# Substitutions in a minibinder against a TIGR01841 family phasin

The target was a TIGR01841 family phasin from Gammaproteobacteria.

Target sequence: MFTQLTEQFTTAMKSLNNTDQFTAAMKPFNTLVELNTKTVEQLINQQSALMTTIMNDSAAQTKALSAQKDLAAAIESQKAFTEALQAKVTASAKETYDVVTKTSEEVANLVKDSMANATSAAKDSMAKATSTAKDTVAKTTTAAK

Starting binder sequence: SAEEMIKSQEKQLRDMKKRARELRRQRKEAAKGGKGTPRYFFIAALEANALISVKAFAEFLEMFKAMASN

A model of the two together, with the target as the first chain:
Amino acid sequence: MFTQLTEQFTTAMKSLNNTDQFTAAMKPFNTLVELNTKTVEQLINQQSALMTTIMNDSAAQTKALSAQKDLAAAIESQKAFTEALQAKVTASAKETYDVVTKTSEEVANLVKDSMANATSAAKDSMAKATSTAKDTVAKTTTAAK
Amino acid sequence: SAEEMIKSQEKQLRDMKKRARELRRQRKEAAKGGKGTPRYFFIAALEANALISVKAFAEFLEMFKAMASN
């Protein structure tokens, strides 16, 4: 899907602008795809790791409770387990939030940099045109002598 | 053609918005099981990432349209 859109965007930019402007316009599109893919993969990996931890810790706790003969000790063990597991879930949620926040910052910078690059290229093109015009005038003036 | 590419990009943007709306519905369903759960924050993170992508794609599309008009 993004690959086809990238090819279509590439062709349109080539018909409107020179190769350098086209290359600059394509980079942010490819970078967005890379950031999105990286973030989704990281979120999936974090979730998978958390689920495995919950499963292993729960299985270990079930085994420990099966061996416990003192009701009061079993209640305290389950309370401690619940609190420890909740802390791990909370830490994982914070890690997940930090990933999305970092991605948001990277995308915002990508948009900002893409706009600045387009502006800079237009300014350079105008400067070259101005320099060429000045050189032409100078040569004409000298020849008229 | 530039017009055909804009239409294709607009379709892609609509599809991305549809996915973000589906993730929102899934997040609201997950909230019924508790907002402190792994299911809830996972779906909420996927939704947030989808919305970030929608916003950036829309901005790039507007820049492309502006260039095609010149």
């Amino acid at each position: 899907m993004f690959t086809q859109l990238t090819e279509q965007f590439t062709t349109a930019m080539k018909s409107l602008n020179n190769t350098d402007q086209f290359t600059a316009a394509m980079k942010p599109f490819n970078t967005l795809v890379e950031l999105n893919t990286k973030t989704v993969e990281q979120l999936i990996n974090q979730q998978s790791a958390l689920m495995t931890t919950i499963m292993n810790d729960s299985a270990a706790q079930t085994k420990a409770l099966s061996a416990q003969k003192d009701l009061a000790a079993a209640i305290e063990s389950q309370k401690a387990f619940t609190e420890a597991l909740q802390a791990k879930v909370t830490a994982s949620a914070k890690e997940t939030y930090d990933v999305v926040t970092k991605t948001s910052e990277e995308v915002a910078n990508l948009v900002k940099d893409s706009m600045a690059n387009a502006t800079s290229a237009a300014k350079d093109s105008m400067a070259k045109a101005t320099s060429t015009a000045k050189d032409t005038v100078a040569k004409t003036t000298t020849a008229a002598k | 053609s530039a017009e055909e590419m804009i239409k294709s990009q607009e379709k892609q943007l609509r599809d991305m918005k549809k996915r973000a709306r589906e993730l929102r519905r899934q997040r609201k369903e997950a909230a019924k099981g508790g907002k402190g759960t792994p299911r809830y924050f996972f779906i909420a993170a996927l939704e947030a990432n989808a919305l970030i992508s929608v916003k950036a794609f829309a901005e790039f599309l507007e820049m492309f349209k502006a260039m095609a008009s010149n």

All structures and binding outcomes described here were computed, and none was checked by experiment.

## The interhelical loop and the binding face of helix 2

The first variant carried G36→N in the loop between the binder's two helices, where the glycine had only grazed target V89. Predicted binding showed a large gain over the starting design. The asparagine made light contact with target Q86 and V89, too little to explain so large a change. It may have helped by restricting a flexible loop. This variant became the parent, the design on which further substitutions were made.

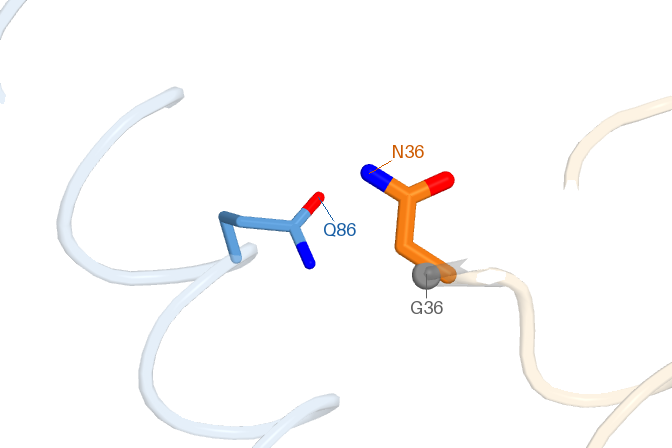
G36→N beside target Q86, with the old residue in gray, the new side chain in orange and the target residue in blue. The close-ups each come from a single predicted structure, whose polar contacts are dashed; the text goes by what most predictions agree on, which may be fewer bonds.

I52→R replaced an isoleucine in the middle of helix 2 that lay against target S104 and V107. Binding was predicted to deteriorate sharply. The arginine retained S104 but lost V107, suggesting that a long, charged side chain was a poor substitute for a compact hydrophobic one next to this valine. The parent kept I52.

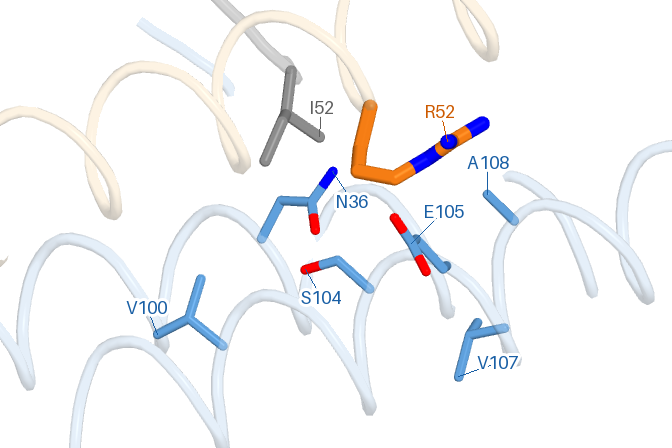
I52→R among target N36, V100, S104, E105, V107 and A108.

Toward the C-terminal end of helix 2, M63→E altered a residue that rested on target S114 and M115. The computed effect on binding was unfavorable. Glutamate only brushed M115, and elsewhere binder F41 lost target Y97 while binder M5 gained target L16. A carboxylate probably could not reproduce the nonpolar contact between the two methionines. The substitution was not retained.

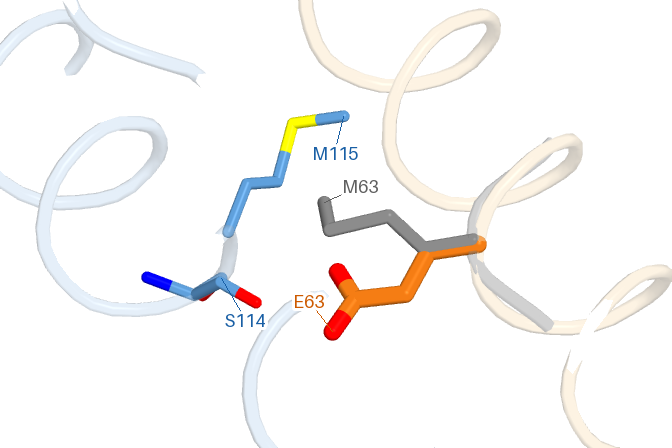
M63→E near target S114 and M115, with the parent binder superimposed on the variant's pose.

F41→I, early in helix 2, removed an aromatic ring that contacted target V89, A93 and Y97. The prediction was improved binding. Isoleucine sat against A93, T96 and Y97. Nearby, binder N36 gained a hydrogen bond to target T90 and binder A45 reached Y97, although binder P38 lost V89. The smaller side chain may have let this end of the binder settle more comfortably against the target helix. This variant became the parent.

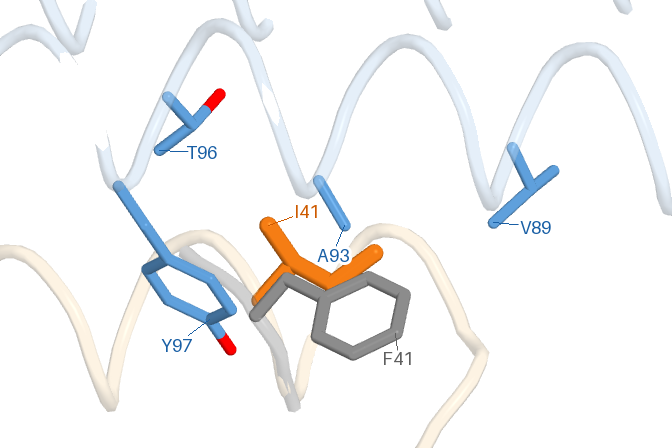
F41→I against target V89, A93, T96 and Y97.

The next variant combined Q9→L in helix 1 with F60→L in helix 2. The glutamine had touched target F29, and the phenylalanine had spanned target P28, F29, L32, L110, V111 and S114. The pair was modelled as affinity-enhancing. Binder L9 contacted M26 as well as F29, binder L60 kept only P28 and F29, and binder E59 picked up V111. Leucine plausibly suited the nonpolar M26 and F29 better than a polar amide, but this variant alone could not apportion the credit. Both substitutions were carried forward.

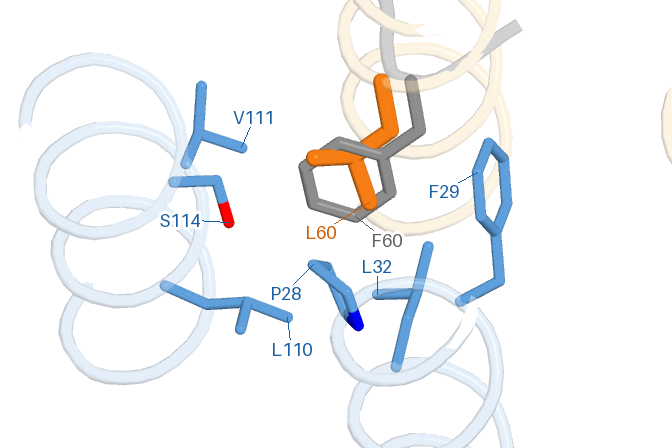
F60→L, one of the paired substitutions, with target P28, F29, L32, L110, V111 and S114.

## The N-terminal half of helix 2

F42→D exchanged a ring that lay across target L43, I44 and Q47 for a short acidic side chain. The substitution was expected to weaken the complex. Aspartate kept only Q47, and the binder shifted, with its P38 reaching target V89, its L46 reaching target L43 and its A45 leaving target Y97. The likely cost was the loss of hydrophobic cover over L43 and I44, together with a charge placed beside them. F42 was retained.

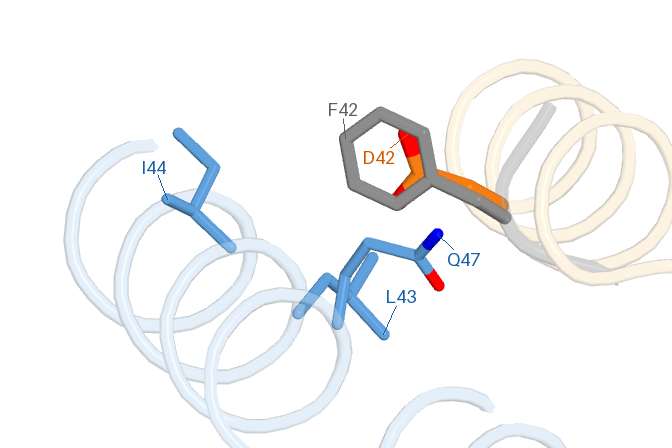
F42→D facing target L43, I44 and Q47.

Y40→F removed the hydroxyl from a binder tyrosine that made only glancing contact with target Y97. Predicted binding was on a par with the parent. The phenylalanine had no persistent target contact, and binder A45 lost its contact with Y97. Position 40 appeared to be peripheral, with a hydroxyl that contributed little. The parent was unchanged.

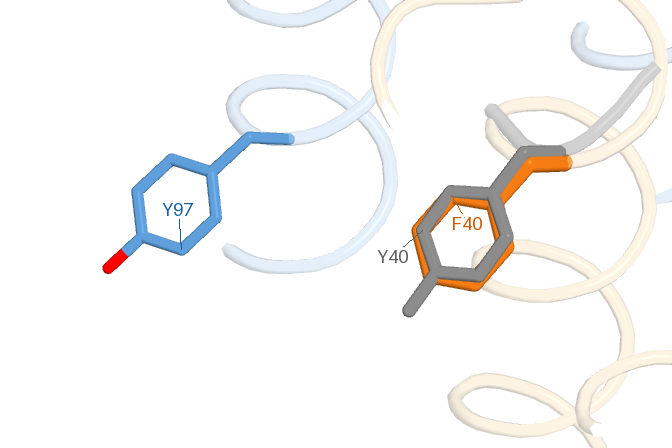
Y40→F shown with target Y97.

I41→N and N49→L were introduced together. In the parent, I41 touched target V89, A93, T96 and Y97, while N49 hydrogen-bonded to target N36 and lay against target T39. Binding was predicted to persist at about the same level. N41 only skimmed V89, A93 and T96, and L49 contacted target N36 and T39 without the hydrogen bond. Binder P38 gained V89 and a backbone hydrogen bond to target Q47, whereas binder A45 and L46 lost target Y97 and V40, respectively. Either both substitutions were tolerated or their effects offset each other. Neither was adopted.

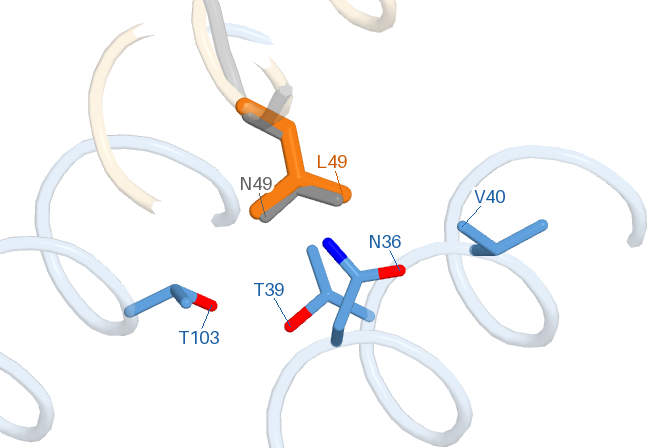
N49→L, one of the paired substitutions, with target N36, T39, V40 and T103.

## The target surface from F22 to F29

L60→F restored the starting residue at a binder position where leucine touched target P28 and F29. The computed effect on binding was essentially null. The ring regained target L32, L110, V111 and S114, while binder E59 lost V111 and binder F64 lost F29, so its wider reach brought no evident advantage. Because this variant still carried L9, it pointed to Q9→L as the main source of the earlier paired gain. The parent kept L60.

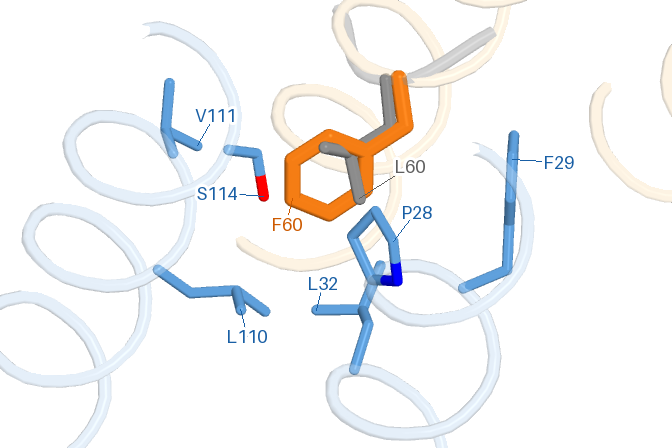
L60→F among target P28, F29, L32, L110, V111 and S114.

At the start of helix 1, A2→S added a hydroxyl to an alanine that rested on target F22. The prediction was roughly unchanged binding. Serine made no lasting contact with the target, which suggested that this small contact at the binder's tip mattered little. The substitution was not carried forward.

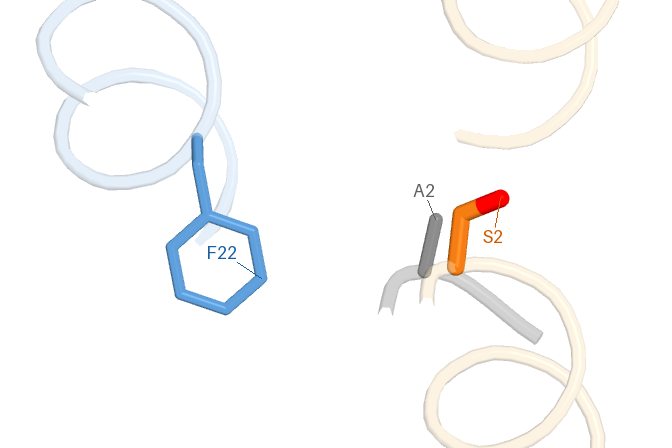
A2→S shown with target F22.

F64→W enlarged an aromatic residue late in helix 2 that nestled against target A25, M26 and F29. The variant was modelled as strongly affinity-lowering. The binder adopted a different pose, in which the tryptophan contacted target L65, L71, A74, I75 and Q78 and hydrogen-bonded to Q78. The indole probably did not fit the site occupied by the phenyl ring, and its contacts on another surface evidently did not compensate. F64 was retained.

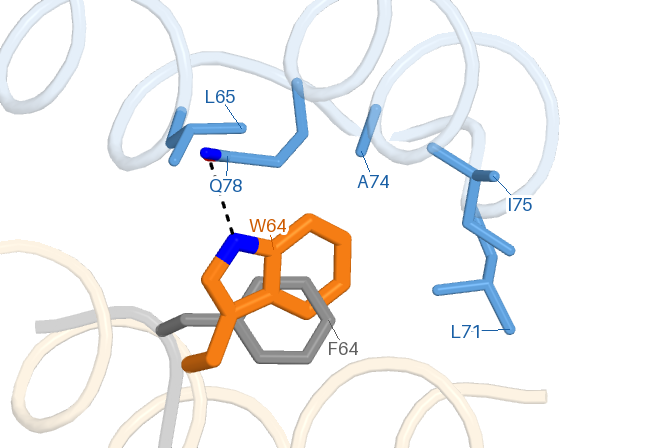
F64→W with target L65, L71, A74, I75 and Q78, the parent binder being superimposed on the variant's pose.

## The two ends of helix 2

I41→P placed a proline where the binder's isoleucine met target V89, A93, T96 and Y97. It was expected to leave the strength of the complex about the same. Proline touched only A93. Binder N36 traded its hydrogen bond to target T90 for packing and a backbone hydrogen bond with target Q86. Binder P38 gained a backbone hydrogen bond to target Q47 but lost target L50, and binder A45 lost Y97. Proline is often tolerated near the start of a helix, and the rearranged contacts may have balanced out. The parent kept I41.

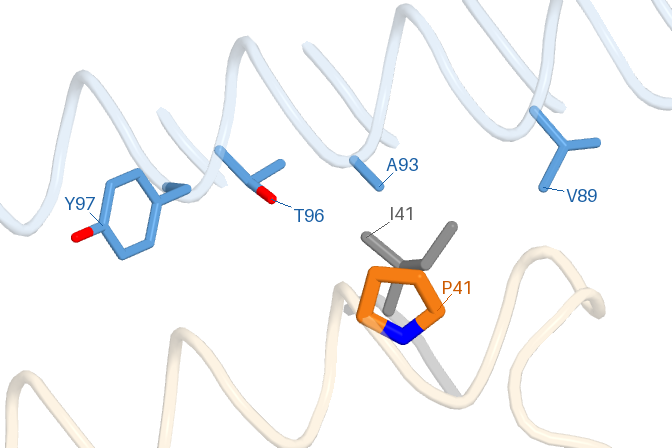
I41→P beside target V89, A93, T96 and Y97.

Another variant paired L9→I in helix 1 with L60→F in helix 2. Both leucines had touched target F29, with L9 also meeting target M26 and L60 meeting target P28. In predicted binding, the variant was level with the parent. I9 kept M26 and F29 and added target F9, while F60 again extended to target L32, L110, V111 and S114. Binder M16 and F57 gained target F2 and F9, respectively, and binder E59 lost V111. Since L60→F alone had been neutral, either branched aliphatic residue seemed to serve at position 9. The pair was not adopted.

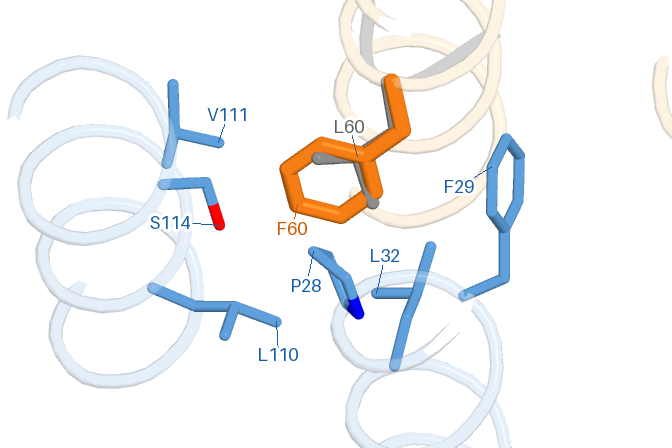
L60→F in the variant also carrying L9→I, with target P28, F29, L32, L110, V111 and S114.

A45→W put an indole on the helix 2 alanine that contacted target L43 and Y97. Binding was predicted to deteriorate markedly. Tryptophan lay against target T96, Y97 and V100 and no longer touched L43. Binder I41 lost T96, and binder N36 lost its hydrogen bond to target T90. The methyl group probably fitted a narrow space between target helices, where a large ring disturbed the seating of its neighbors. A45 was retained.

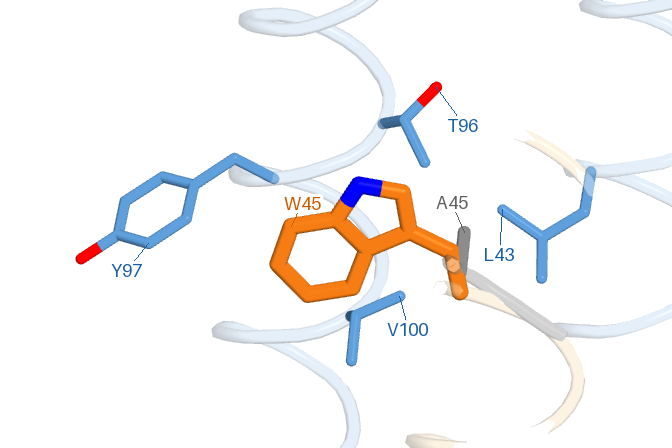
A45→W among target L43, T96, Y97 and V100.

I41→T introduced a smaller, more polar branched residue at the binder position facing target V89, A93, T96 and Y97. The computed effect on binding was negligible. Threonine kept all of these but V89, which binder P38 picked up. The hydrogen bond from binder N36 to target T90 was lost, as was the contact of binder A45 with Y97, so neither appeared essential. The parent was unchanged.

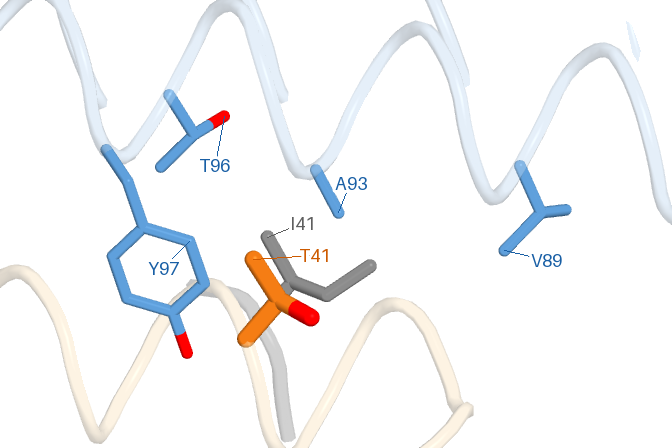
I41→T facing target V89, A93, T96 and Y97.

I41→N was then made alone, again replacing the isoleucine that lay on target V89, A93, T96 and Y97. The prediction was essentially unchanged binding. Asparagine made only faint contact with V89, A93 and T96. Binder P38 gained V89 and a backbone hydrogen bond to target Q47, and binder A45 lost Y97. With isoleucine, proline, threonine and asparagine all comparable, the gain from F41→I probably came from removing bulk more than from any particular new contact. The result also implied that N49→L had been roughly neutral in the earlier pair. I41 stayed in the parent.

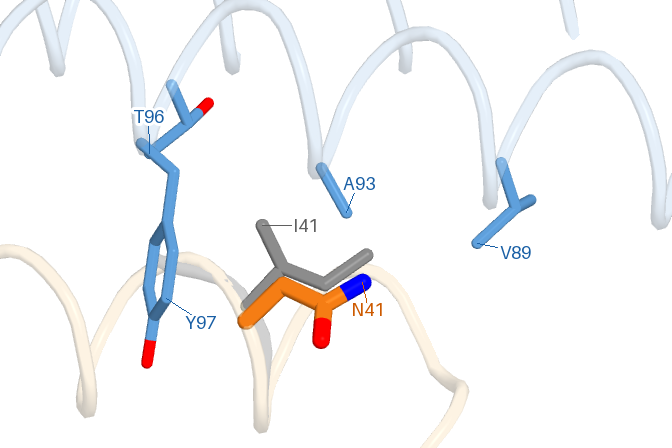
I41→N beside target V89, A93, T96 and Y97.

At the other end of helix 2, L60→W replaced the leucine resting on target P28 and F29. The substitution was expected to weaken the complex. Tryptophan contacted target F9 and F29 and hydrogen-bonded to the backbone of target A25, but the binder shifted. Its L9, L46 and F57 lost target F29, V40 and L32, respectively. A site that accepted both leucine and phenylalanine apparently could not take an indole without disrupting packing elsewhere. L60 was retained.

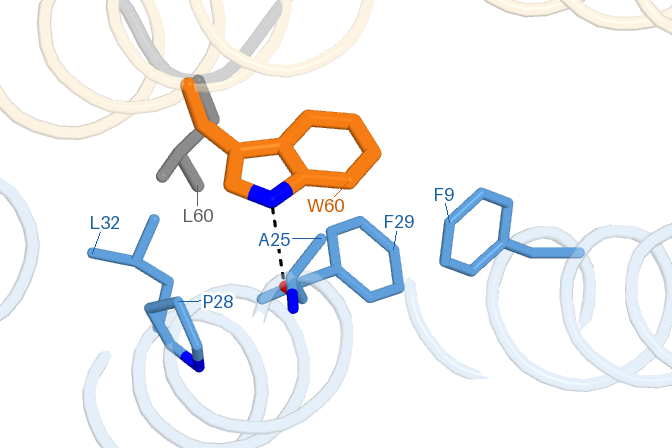
L60→W with target F9, A25, P28, F29 and L32, the parent binder being superimposed on the variant's pose.

A44→S added a hydroxyl to an alanine early in helix 2 that touched target Y97. The strength of the complex was expected to stay about the same. Serine formed no consistent contact with the target, suggesting that the alanine's contact had been dispensable. The substitution was not adopted.

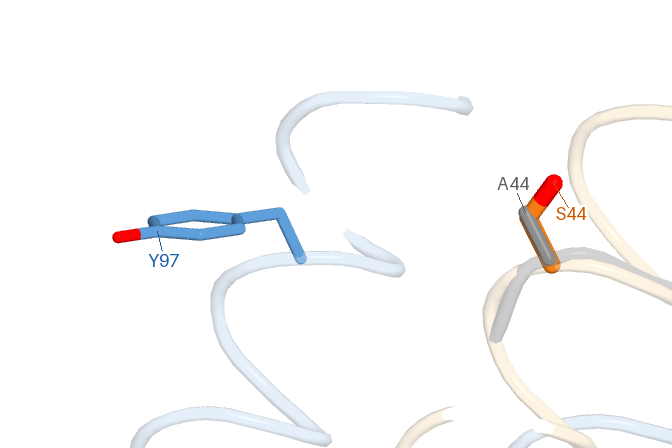
A44→S shown with target Y97.

## The interface as a whole

The best design overall carried Q9→L, G36→N, F41→I and F60→L. Its predicted binding was far better than that of the starting design, and its interface was modelled with confidence.

Final binder sequence: SAEEMIKSLEKQLRDMKKRARELRRQRKEAAKGGKNTPRYIFIAALEANALISVKAFAELLEMFKAMASN

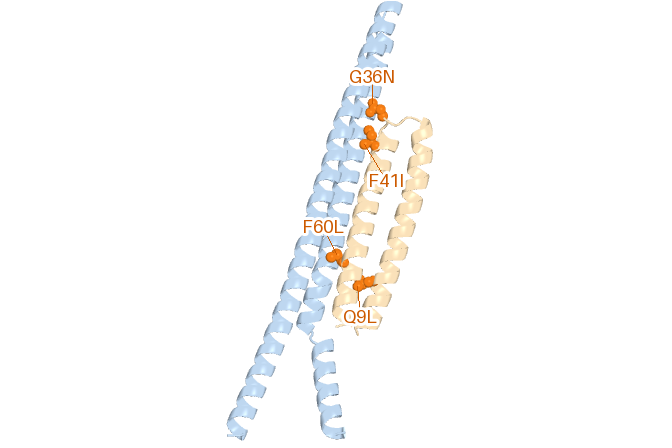
The final complex, with the target in pale blue, the binder in pale orange and the side chains that differ from the start as orange spheres.

The predictions favored a long, mostly hydrophobic face on helix 2, with side chains matched in size to the target surface. Binder F42 covered target L43 and I44, binder I52 met target V107, and binder M63 met target M115. A charged replacement at each of these positions lowered predicted binding. Around target F29, the preferred binder residues were leucine or isoleucine at 9, leucine or phenylalanine at 60, and phenylalanine at 64. Binder N49 and S53 hydrogen-bonded to target N36, although leucine appeared acceptable at 49 and position 53 was not varied.

At the loop end of the binder, the predictions favored asparagine over glycine at 36, a residue smaller than phenylalanine at 41, whether polar or not, and the small alanine at 45. Positions 2, 40 and 44 tolerated conservative changes. Besides charge on the hydrophobic contacts, the main thing the predictions disfavored was excess bulk: tryptophan at 45, 60 or 64 reduced computed binding even though it made new contacts each time.